Researcher: The target is a nitroreductase family protein from Sporosarcina, possibly one domain of it: MVILGDYQAFDKDSIIKIHEEGFQAGYFDESLRDHLANAAINYYANKSAEDLKLELTRDVSLASMSLILLANEAGFETITMSGYDSKQLKATLNISERYLDVLLIAIGKGTTAGHKTVRHHVNKVLYKDKIL

The starting binder is a nanobody, numbered sequentially along its chain: QVQLQESGGGLVQAGGSLRLSCAASGTTISGRTMGWYRQAPGKEREFVATIYRVGVADYADSVKGRFTISRDNAKNTVYLQMNSLKPEDTAVYYCAVIASYSDEPDYWGQGTQVTVSS

A model of the two together, with the target as the first chain:
């Protein structure tokens, strides 16, 4: 499974549309809809391409964690991978440049024998601090 | 109101080059997806290229490696550099604003004629 981020999510009309859907669903009145939409548009207005890629990577990674948790609750094992050849993957799967390929997730029924080495030792960076 | 004005079309020999420009007014292109389409006589309008706000681009297979879409947000202008032109590239070329919620053209320019002679 390839997890993709959509660069068009940051376009002005996409931002306006999602806030209109929130208004139609009754989550905010018209004034709050316009305020939140304008705030989001302004937030992204001066972001570089690199900054937008980082934002999208973070947002899609957070969403991917929800997928992993749901798969695990359903009795599946998951393996996340980011060391693949992105150019070759996009060419092979005919993936539009509209999308950022964020990570691969393999989903299957786990065995104790097959999975001990898939997670390389990540340098153990522990969050011990709070940001004040 | 959104207006798109194409320029740079004309007559060129096969193997030659042209650069098309699309000046936008009534909107800024920096937060938008922009595209080029073309229509040959007696044929349906077809996709040529799309440029996304981060500067990455998609191309139709028939033009990959020969055409380059680019943007200059400060000039509010989109470009199409067309190299190694072939007679089958003969068409009216249209600039478009792509509606990201539908991924379809929302606004069109008037078009500019490109004619490639053999």
């Amino acid at each position: 499974m390839v997890i993709l981020g959509d660069y068009q999510a940051f376009d002005k009309d996409s931002i306006i549309k999602i806030h209109e859907e929130g208004f139609q669903a009754g989550y905010f009145d018209e004034s709050l809809r316009d305020h939140l939409a304008n705030a989001a548009i302004n937030y992204y207005a001066n972001k570089s391409a690199e900054d937008l890629k980082l934002e999208l990577t973070r947002d899609v990674s957070l969403a991917s964690m929800s997928l992993i948790l749901l798969a695990n609750e359903a009795g599946f094992e998951t393996i996340t991978m980011s060391g693949y050849d992105s150019k070759q993957l996009k060419a092979t799967l005919n993936i539009s440049e509209r999308y950022l390929d964020v990570l691969l997730i393999a989903i299957g029924k786990g065995t104790t024998a097959g999975h001990k080495t898939v997670r390389h030792h990540v340098n153990k960076v522990l969050y011990k601090d709070k940001i004040l | 109101q959104v207006q798109l004005q194409e320029s740079g079309g004309g007559l060129v020999q096969a193997g030659g080059s042209l650069r098309l420009s699309c000046a936008a007014s009534g909107t800024t292109i920096s937060g938008r997806t922009m595209g080029w389409y073309r229509q040959a006589p007696g044929k349906e309008r077809e996709f040529v290229a799309t440029i996304y706000r981060v500067g990455v681009a998609d191309y139709a297979d028939s033009v990959k490696g020969r055409f380059t879409i680019s943007r200059d947000n400060a000039k509010n202008t989109v470009y199409l550099q067309m190299n190694s032109l072939k007679p089958e590239d003969t068409a009216v070329y249209y600039c478009a604003v792509i509606a990201s919620y539908s991924d379809e053209p929302d606004y069109w320019g008037q078009g500019t004629q490109v004619t490639v002679s053999s």

How does it sit?

Modeller: All structures and binding outcomes here are computed predictions, not measurements. In CDR1, Gly31 and Thr33 hydrogen-bond to the target's Gln8, Asp11 and Lys12. In CDR2, Tyr52, Arg53, Val54 and Val56 cover the target's surface around Tyr7, Phe10 and Leu52, while Asp58 meets its Ser96–Glu97 loop. In CDR3, Ser100 and Tyr101 lie along the target's Asp11–Lys17 stretch, and Asp103 pairs with its Arg98.

Researcher: With that as the baseline, does Gly31→Ser improve recognition of the target?

Modeller: No, predicted recognition is unaffected. This CDR1 position bonds to the target's Lys12 backbone to backbone, which serine does just as glycine does. The baseline stays.

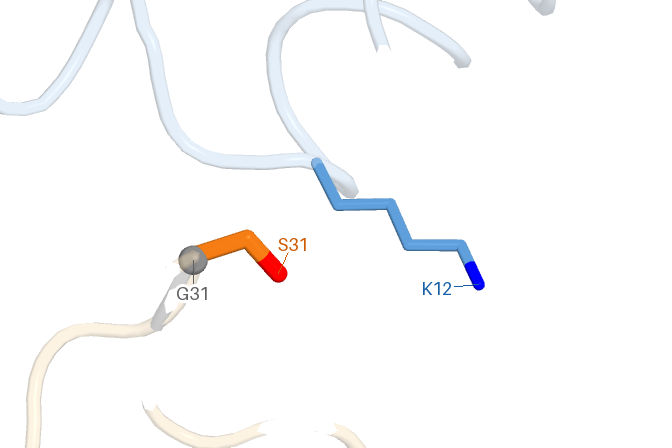
Gly31→Ser beside the target's Lys12, with old side chains in gray, new ones in orange and target residues in blue. These views use one predicted model apiece and draw its polar contacts as dashes; some don't hold up in repeat predictions, and the text doesn't count them.

Researcher: Does Tyr101→Lys gain or lose affinity?

Modeller: Neither; predicted affinity is conserved. Tyrosine rests against the target's Asp13 and Lys17, while lysine keeps only Lys17 and forms no salt bridge with Asp13. The ring seems dispensable, but the baseline is unchanged.

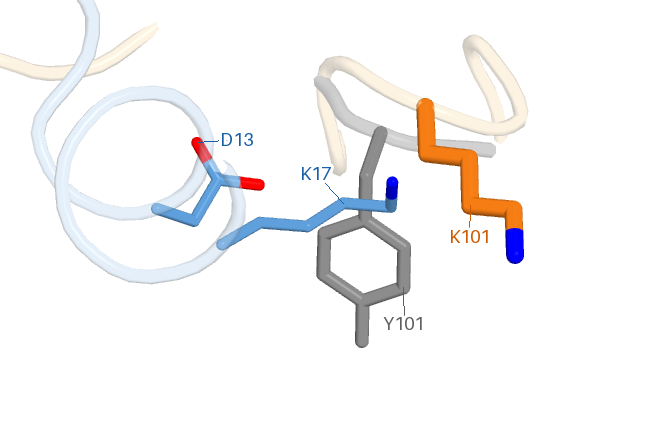
Tyr101→Lys with the target's Asp13 and Lys17.

Researcher: A colleague thinks Tyr52→Val/Ser100→Gly binds more poorly. Is that true?

Modeller: No, modelled binding is comparable. Valine keeps the target's Arg98 but loses Gln8 and Glu97. Glycine trades serine's contacts for backbone bonds to the target's Gln8 and Asp11. The binder's Gly31 and Thr33 lose bonds, while its Arg32 gains salt bridges to the target's Asp11 and Asp13, perhaps compensating. Neither substitution is kept.

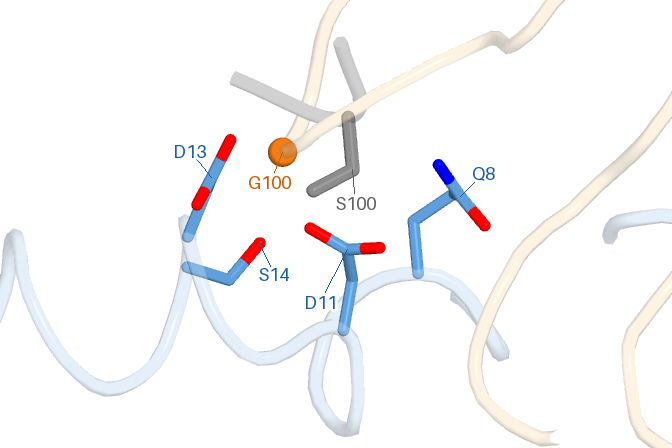
Ser100→Gly with the target's Gln8, Asp11, Asp13 and Ser14.

Researcher: What does Arg32→Asn/Ile98→Leu do to the strength of the complex?

Modeller: It is predicted to weaken it greatly, leaving no reliable placement for the binder. Arg32 only grazes the target's Asp11, and Ile98 its Gln8 and Asp13, so direct contacts explain little. Losing positive charge near an acidic patch or reshaping CDR3's base might matter. Both are dropped.

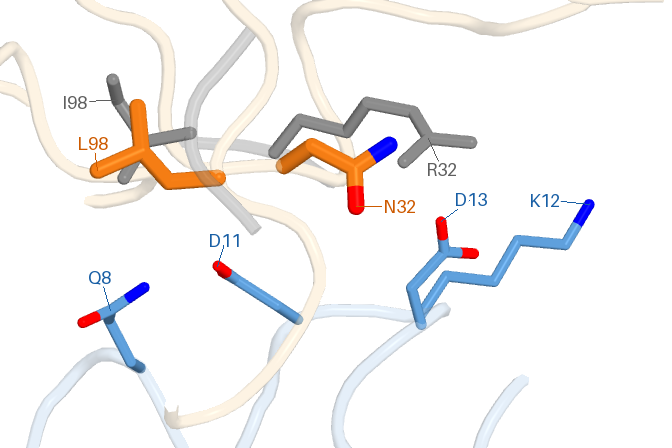
Arg32→Asn/Ile98→Leu with the target's Gln8, Asp11, Lys12 and Asp13.

Researcher: What would you anticipate from Asp103→Asn?

Modeller: A predicted improvement. The binder gives up its salt bridge to the target's Arg98 and hydrogen-bonds to Gln8 instead. An exposed salt bridge can be worth little, and a neutral amide may better suit a surface rich in acidic residues. This becomes the baseline.

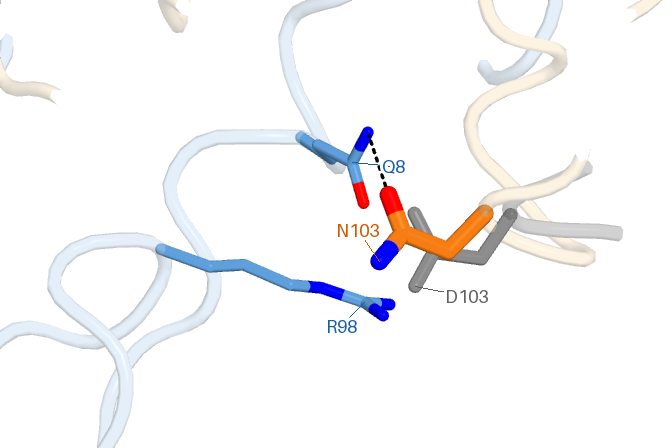
Asp103→Asn with the target's Gln8 and Arg98.

Researcher: Does Val54→Trp/Asn103→Gln improve recognition?

Modeller: No, predicted recognition worsens sharply, and the binding mode becomes uncertain. Val54 nestles among the target's Tyr7, Ala49 and Leu52, where tryptophan may be too bulky. The longer glutamine could also spoil Asn103's bond to the target's Gln8. The effects cannot be separated, and neither is kept.

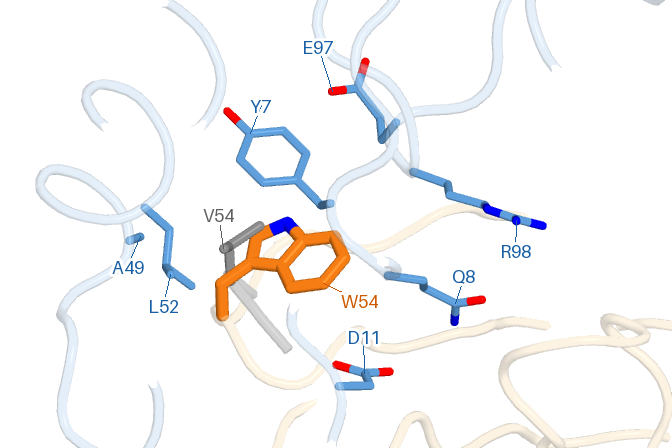
Val54→Trp with target residues including Tyr7, Ala49 and Leu52.

Researcher: Does Val56→Leu/Ala99→Arg gain or lose affinity?

Modeller: It gains predicted affinity. In the baseline, Val56 lies against the target's Glu97; leucine lies against Tyr7, plausibly a better partner for a hydrocarbon side chain. Arg99, like alanine, only brushes the target's Asp13, and the binder's Ser100 gains a bond to Asp11. This trial cannot divide the credit, and both enter the baseline.

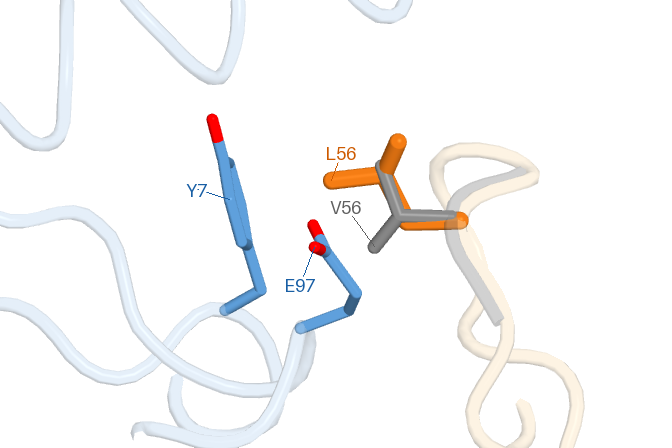
Val56→Leu with the target's Tyr7 and Glu97.

Researcher: My colleague expects Thr33→Phe/Arg99→Thr to bind more poorly. Do you agree?

Modeller: Yes, predicted binding is far poorer, with no dependable docking. Thr33 hydrogen-bonds to the target's Gln8 and Asp11, and phenylalanine replaces its hydroxyl with a bulky ring. That seems a likelier cause than changing Arg99, which has little contact, though neither is isolated. The baseline stands.

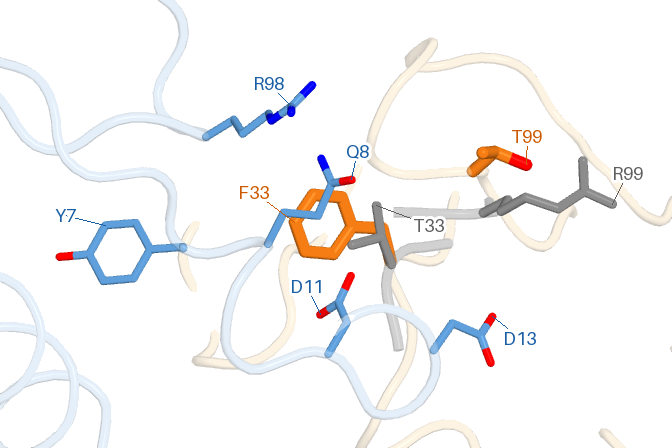
Thr33→Phe/Arg99→Thr with target residues including Gln8, Asp11 and Asp13.

Researcher: What does Ser100→Arg/Tyr101→Met do to the complex?

Modeller: It greatly weakens the modelled complex, whose arrangement becomes unclear. Ser100 fits closely against the target's Gln8 and Asp11, bonding to Asp11 and Asp13, and arginine may lack room despite its complementary charge. Tyr101 touches the target's Lys17 and has already tolerated lysine, so I suspect position 100 more. Both are discarded.

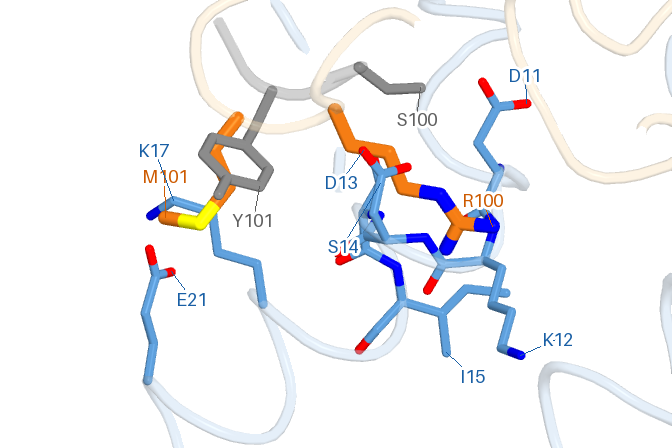
Ser100→Arg/Tyr101→Met laid onto the baseline's pose, with target residues including Asp11, Asp13 and Lys17.

Researcher: What outcome would you expect from Asp58→Pro?

Modeller: A steep predicted decline, with no trustworthy binding position. Asp58 hydrogen-bonds to the target's Ser96 and the backbone of Glu97. Proline cannot supply those side-chain bonds and may also distort the strand at the end of CDR2. Aspartate stays.

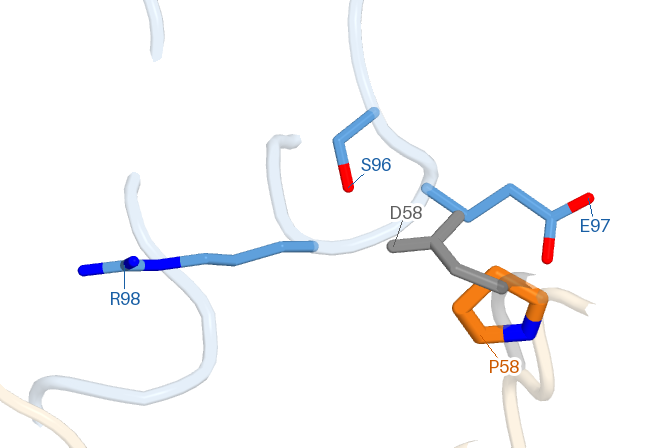
Asp58→Pro with the target's Ser96, Glu97 and Arg98.

Researcher: Does Tyr101→Pro/Glu104→Asp improve recognition?

Modeller: Yes, predicted recognition improves. Proline keeps the contact with the target's Lys17, adds Ser14, and bonds through its backbone to Arg98. Position 104 has no lasting contact either way. The binder's Arg32 now forms a salt bridge with the target's Asp13, and Ser100 exchanges its bonds to Asp13 for bonding to Gln8, although the binder's Asp106 comes unfavorably near Asp13. Proline may steady CDR3 in a useful shape, but its effect is not isolated. Both join the baseline.

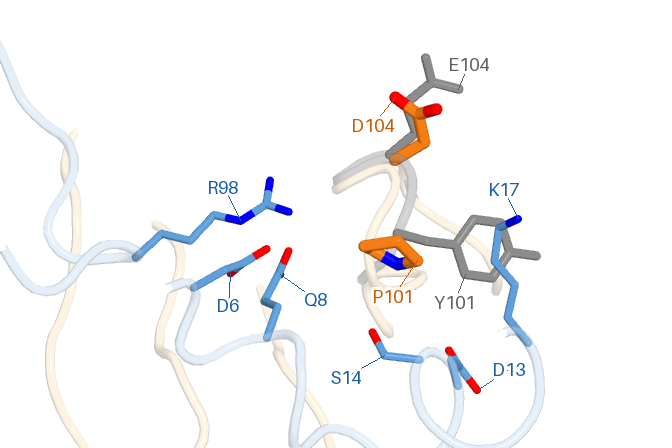
Tyr101→Pro/Glu104→Asp with target residues including Ser14, Lys17 and Arg98.

Researcher: Does Tyr52→Gly/Arg53→Met gain or lose affinity?

Modeller: It loses much of its predicted affinity and finds no convincing fit. Tyr52 spans the target's Gln8, Glu97 and Arg98 and bonds to Ser96. Arg53 bonds to the backbone of the target's Phe10 and Tyr44, which methionine's side chain cannot mimic. Valine was tolerated at 52 in another pairing, so losing arginine may matter more, though glycine is a more drastic cut. Neither is kept.

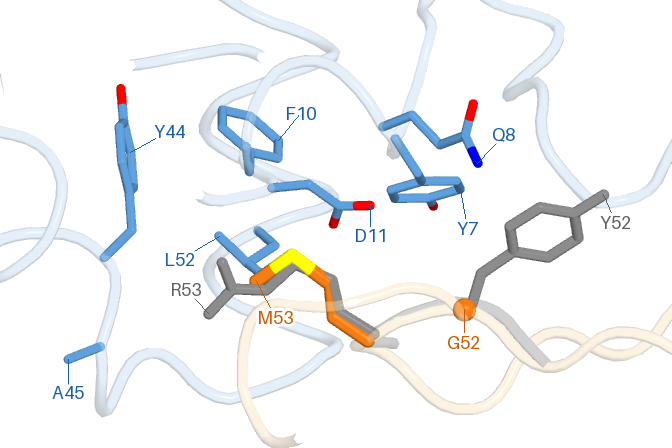
Tyr52→Gly/Arg53→Met laid onto the baseline's pose, with target residues including Gln8, Phe10 and Tyr44.

Researcher: Is my colleague right that Ile98→Ser/Ser100→Gly binds more poorly?

Modeller: Yes, far more poorly in the prediction. The binder's Ser98 gains a bond to the target's Gln8, but Gly100 loses serine's bonds to Gln8, Asp11 and Ser14. The binder's Asn103 also lets go of Gln8, and Pro101 of Lys17. Glycine at 100 was tolerated in an earlier setting, so the cause may be losing Ile98, or a greater reliance on serine in this version of CDR3. The baseline holds.

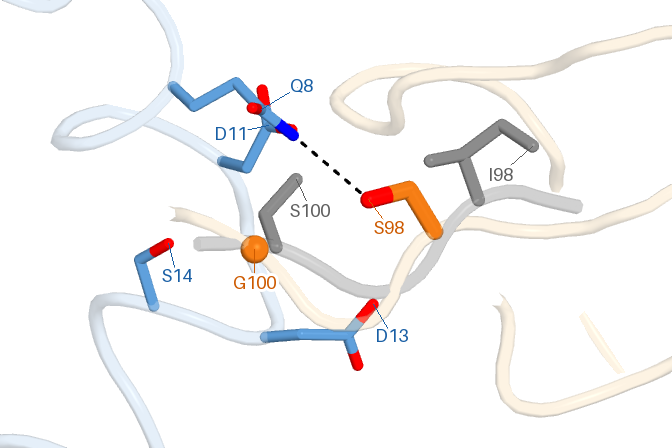
Ile98→Ser/Ser100→Gly with the target's Gln8, Asp11, Asp13 and Ser14.

Researcher: What does Thr28→Leu do to the strength of the complex?

Modeller: Nothing notable is predicted. Neither side chain makes sustained contact from this CDR1 position, so the extra hydrophobic surface apparently has nothing to cover. Threonine stays.

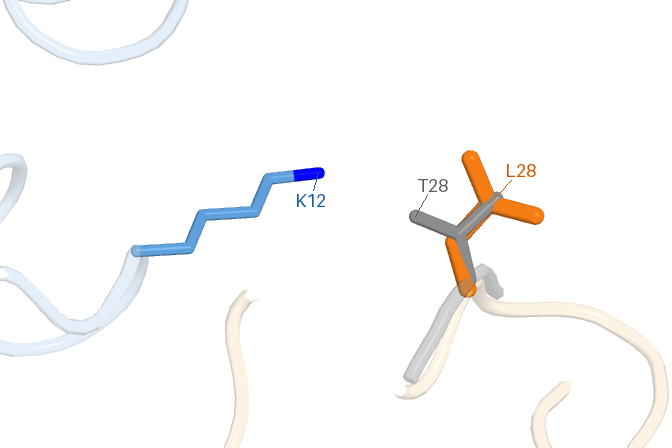
Thr28→Leu with the target's Lys12.

Researcher: What would you anticipate from Arg99→Ala?

Modeller: Essentially no predicted change. Arginine only skims the target's Asp13, and alanine skims Gln8 and Asp13. This reversal suggests that Leu56 supplied the earlier shared gain, although CDR3 has changed since. Arg99 remains in the baseline.

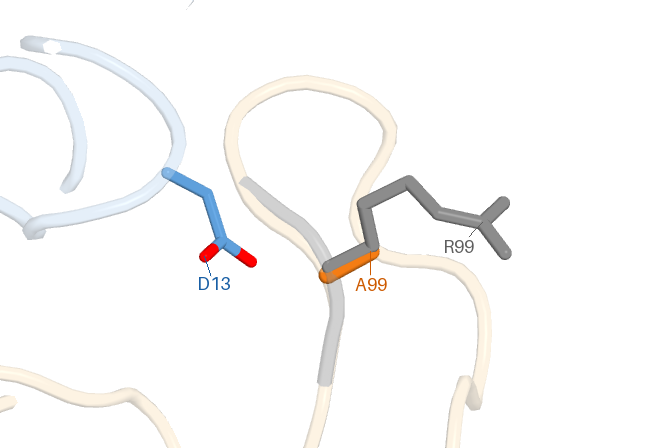
Arg99→Ala with the target's Asp13.

Researcher: Does Thr33→Glu improve recognition?

Modeller: No, predicted recognition is much worse, and the binder's placement is unresolved. Threonine bonds to the target's Gln8 and Asp11, whereas glutamate would bring a longer, negative side chain beside that aspartate. Together with the phenylalanine variant, this suggests a site suited to a small hydrogen-bond donor. Threonine is retained.

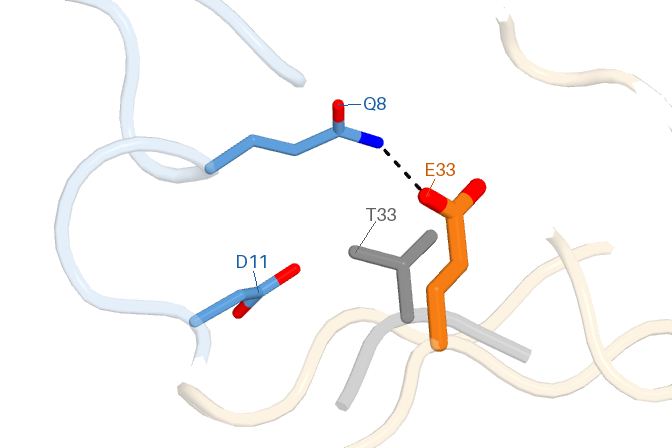
Thr33→Glu with the target's Gln8 and Asp11.

Researcher: Which design is best overall?

Modeller: The one carrying Val56→Leu/Ala99→Arg/Tyr101→Pro/Asp103→Asn/Glu104→Asp, which has a confidently modelled interface and is predicted to bind far better than the start: QVQLQESGGGLVQAGGSLRLSCAASGTTISGRTMGWYRQAPGKEREFVATIYRVGLADYADSVKGRFTISRDNAKNTVYLQMNSLKPEDTAVYYCAVIRSPSNDPDYWGQGTQVTVSS

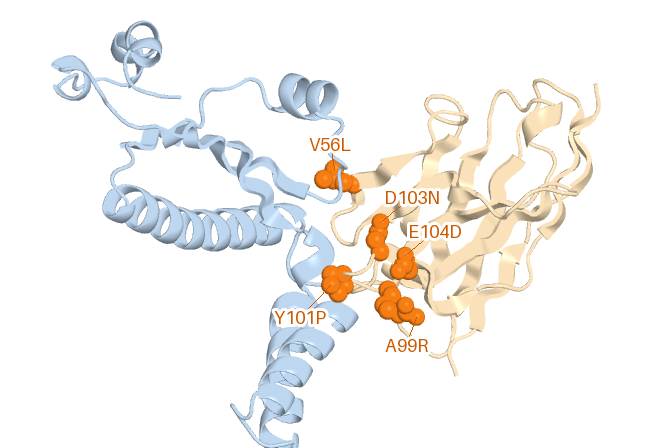
The whole final complex, with the target in pale blue, the binder in pale orange and side chains that differ from the start as orange spheres.

Researcher: What does this target want from a binder?

Modeller: The predictions favor small polar side chains around the target's Gln8 and Asp11: the binder's Thr33 and Ser100, with neutral Asn103 also reaching Gln8. They favor keeping Asp58 against the target's Ser96–Glu97 loop. Support for the other positions comes from paired substitutions. It points to modest aliphatic residues, Val54 and Leu56, against the target's Tyr7, with Tyr52 alongside, Arg53 bonding to target backbone, Arg32 near Asp13, and Pro101 against Ser14 and Lys17.

The binder's positions 28, 31 and 99 accept some change with little predicted effect. The predictions disfavor glutamate at 33 and proline at 58 and, less certainly, bulk at 33, 54 or 100. Ile98 also seems best left alone: it makes little contact, yet both variants replacing it fare far worse.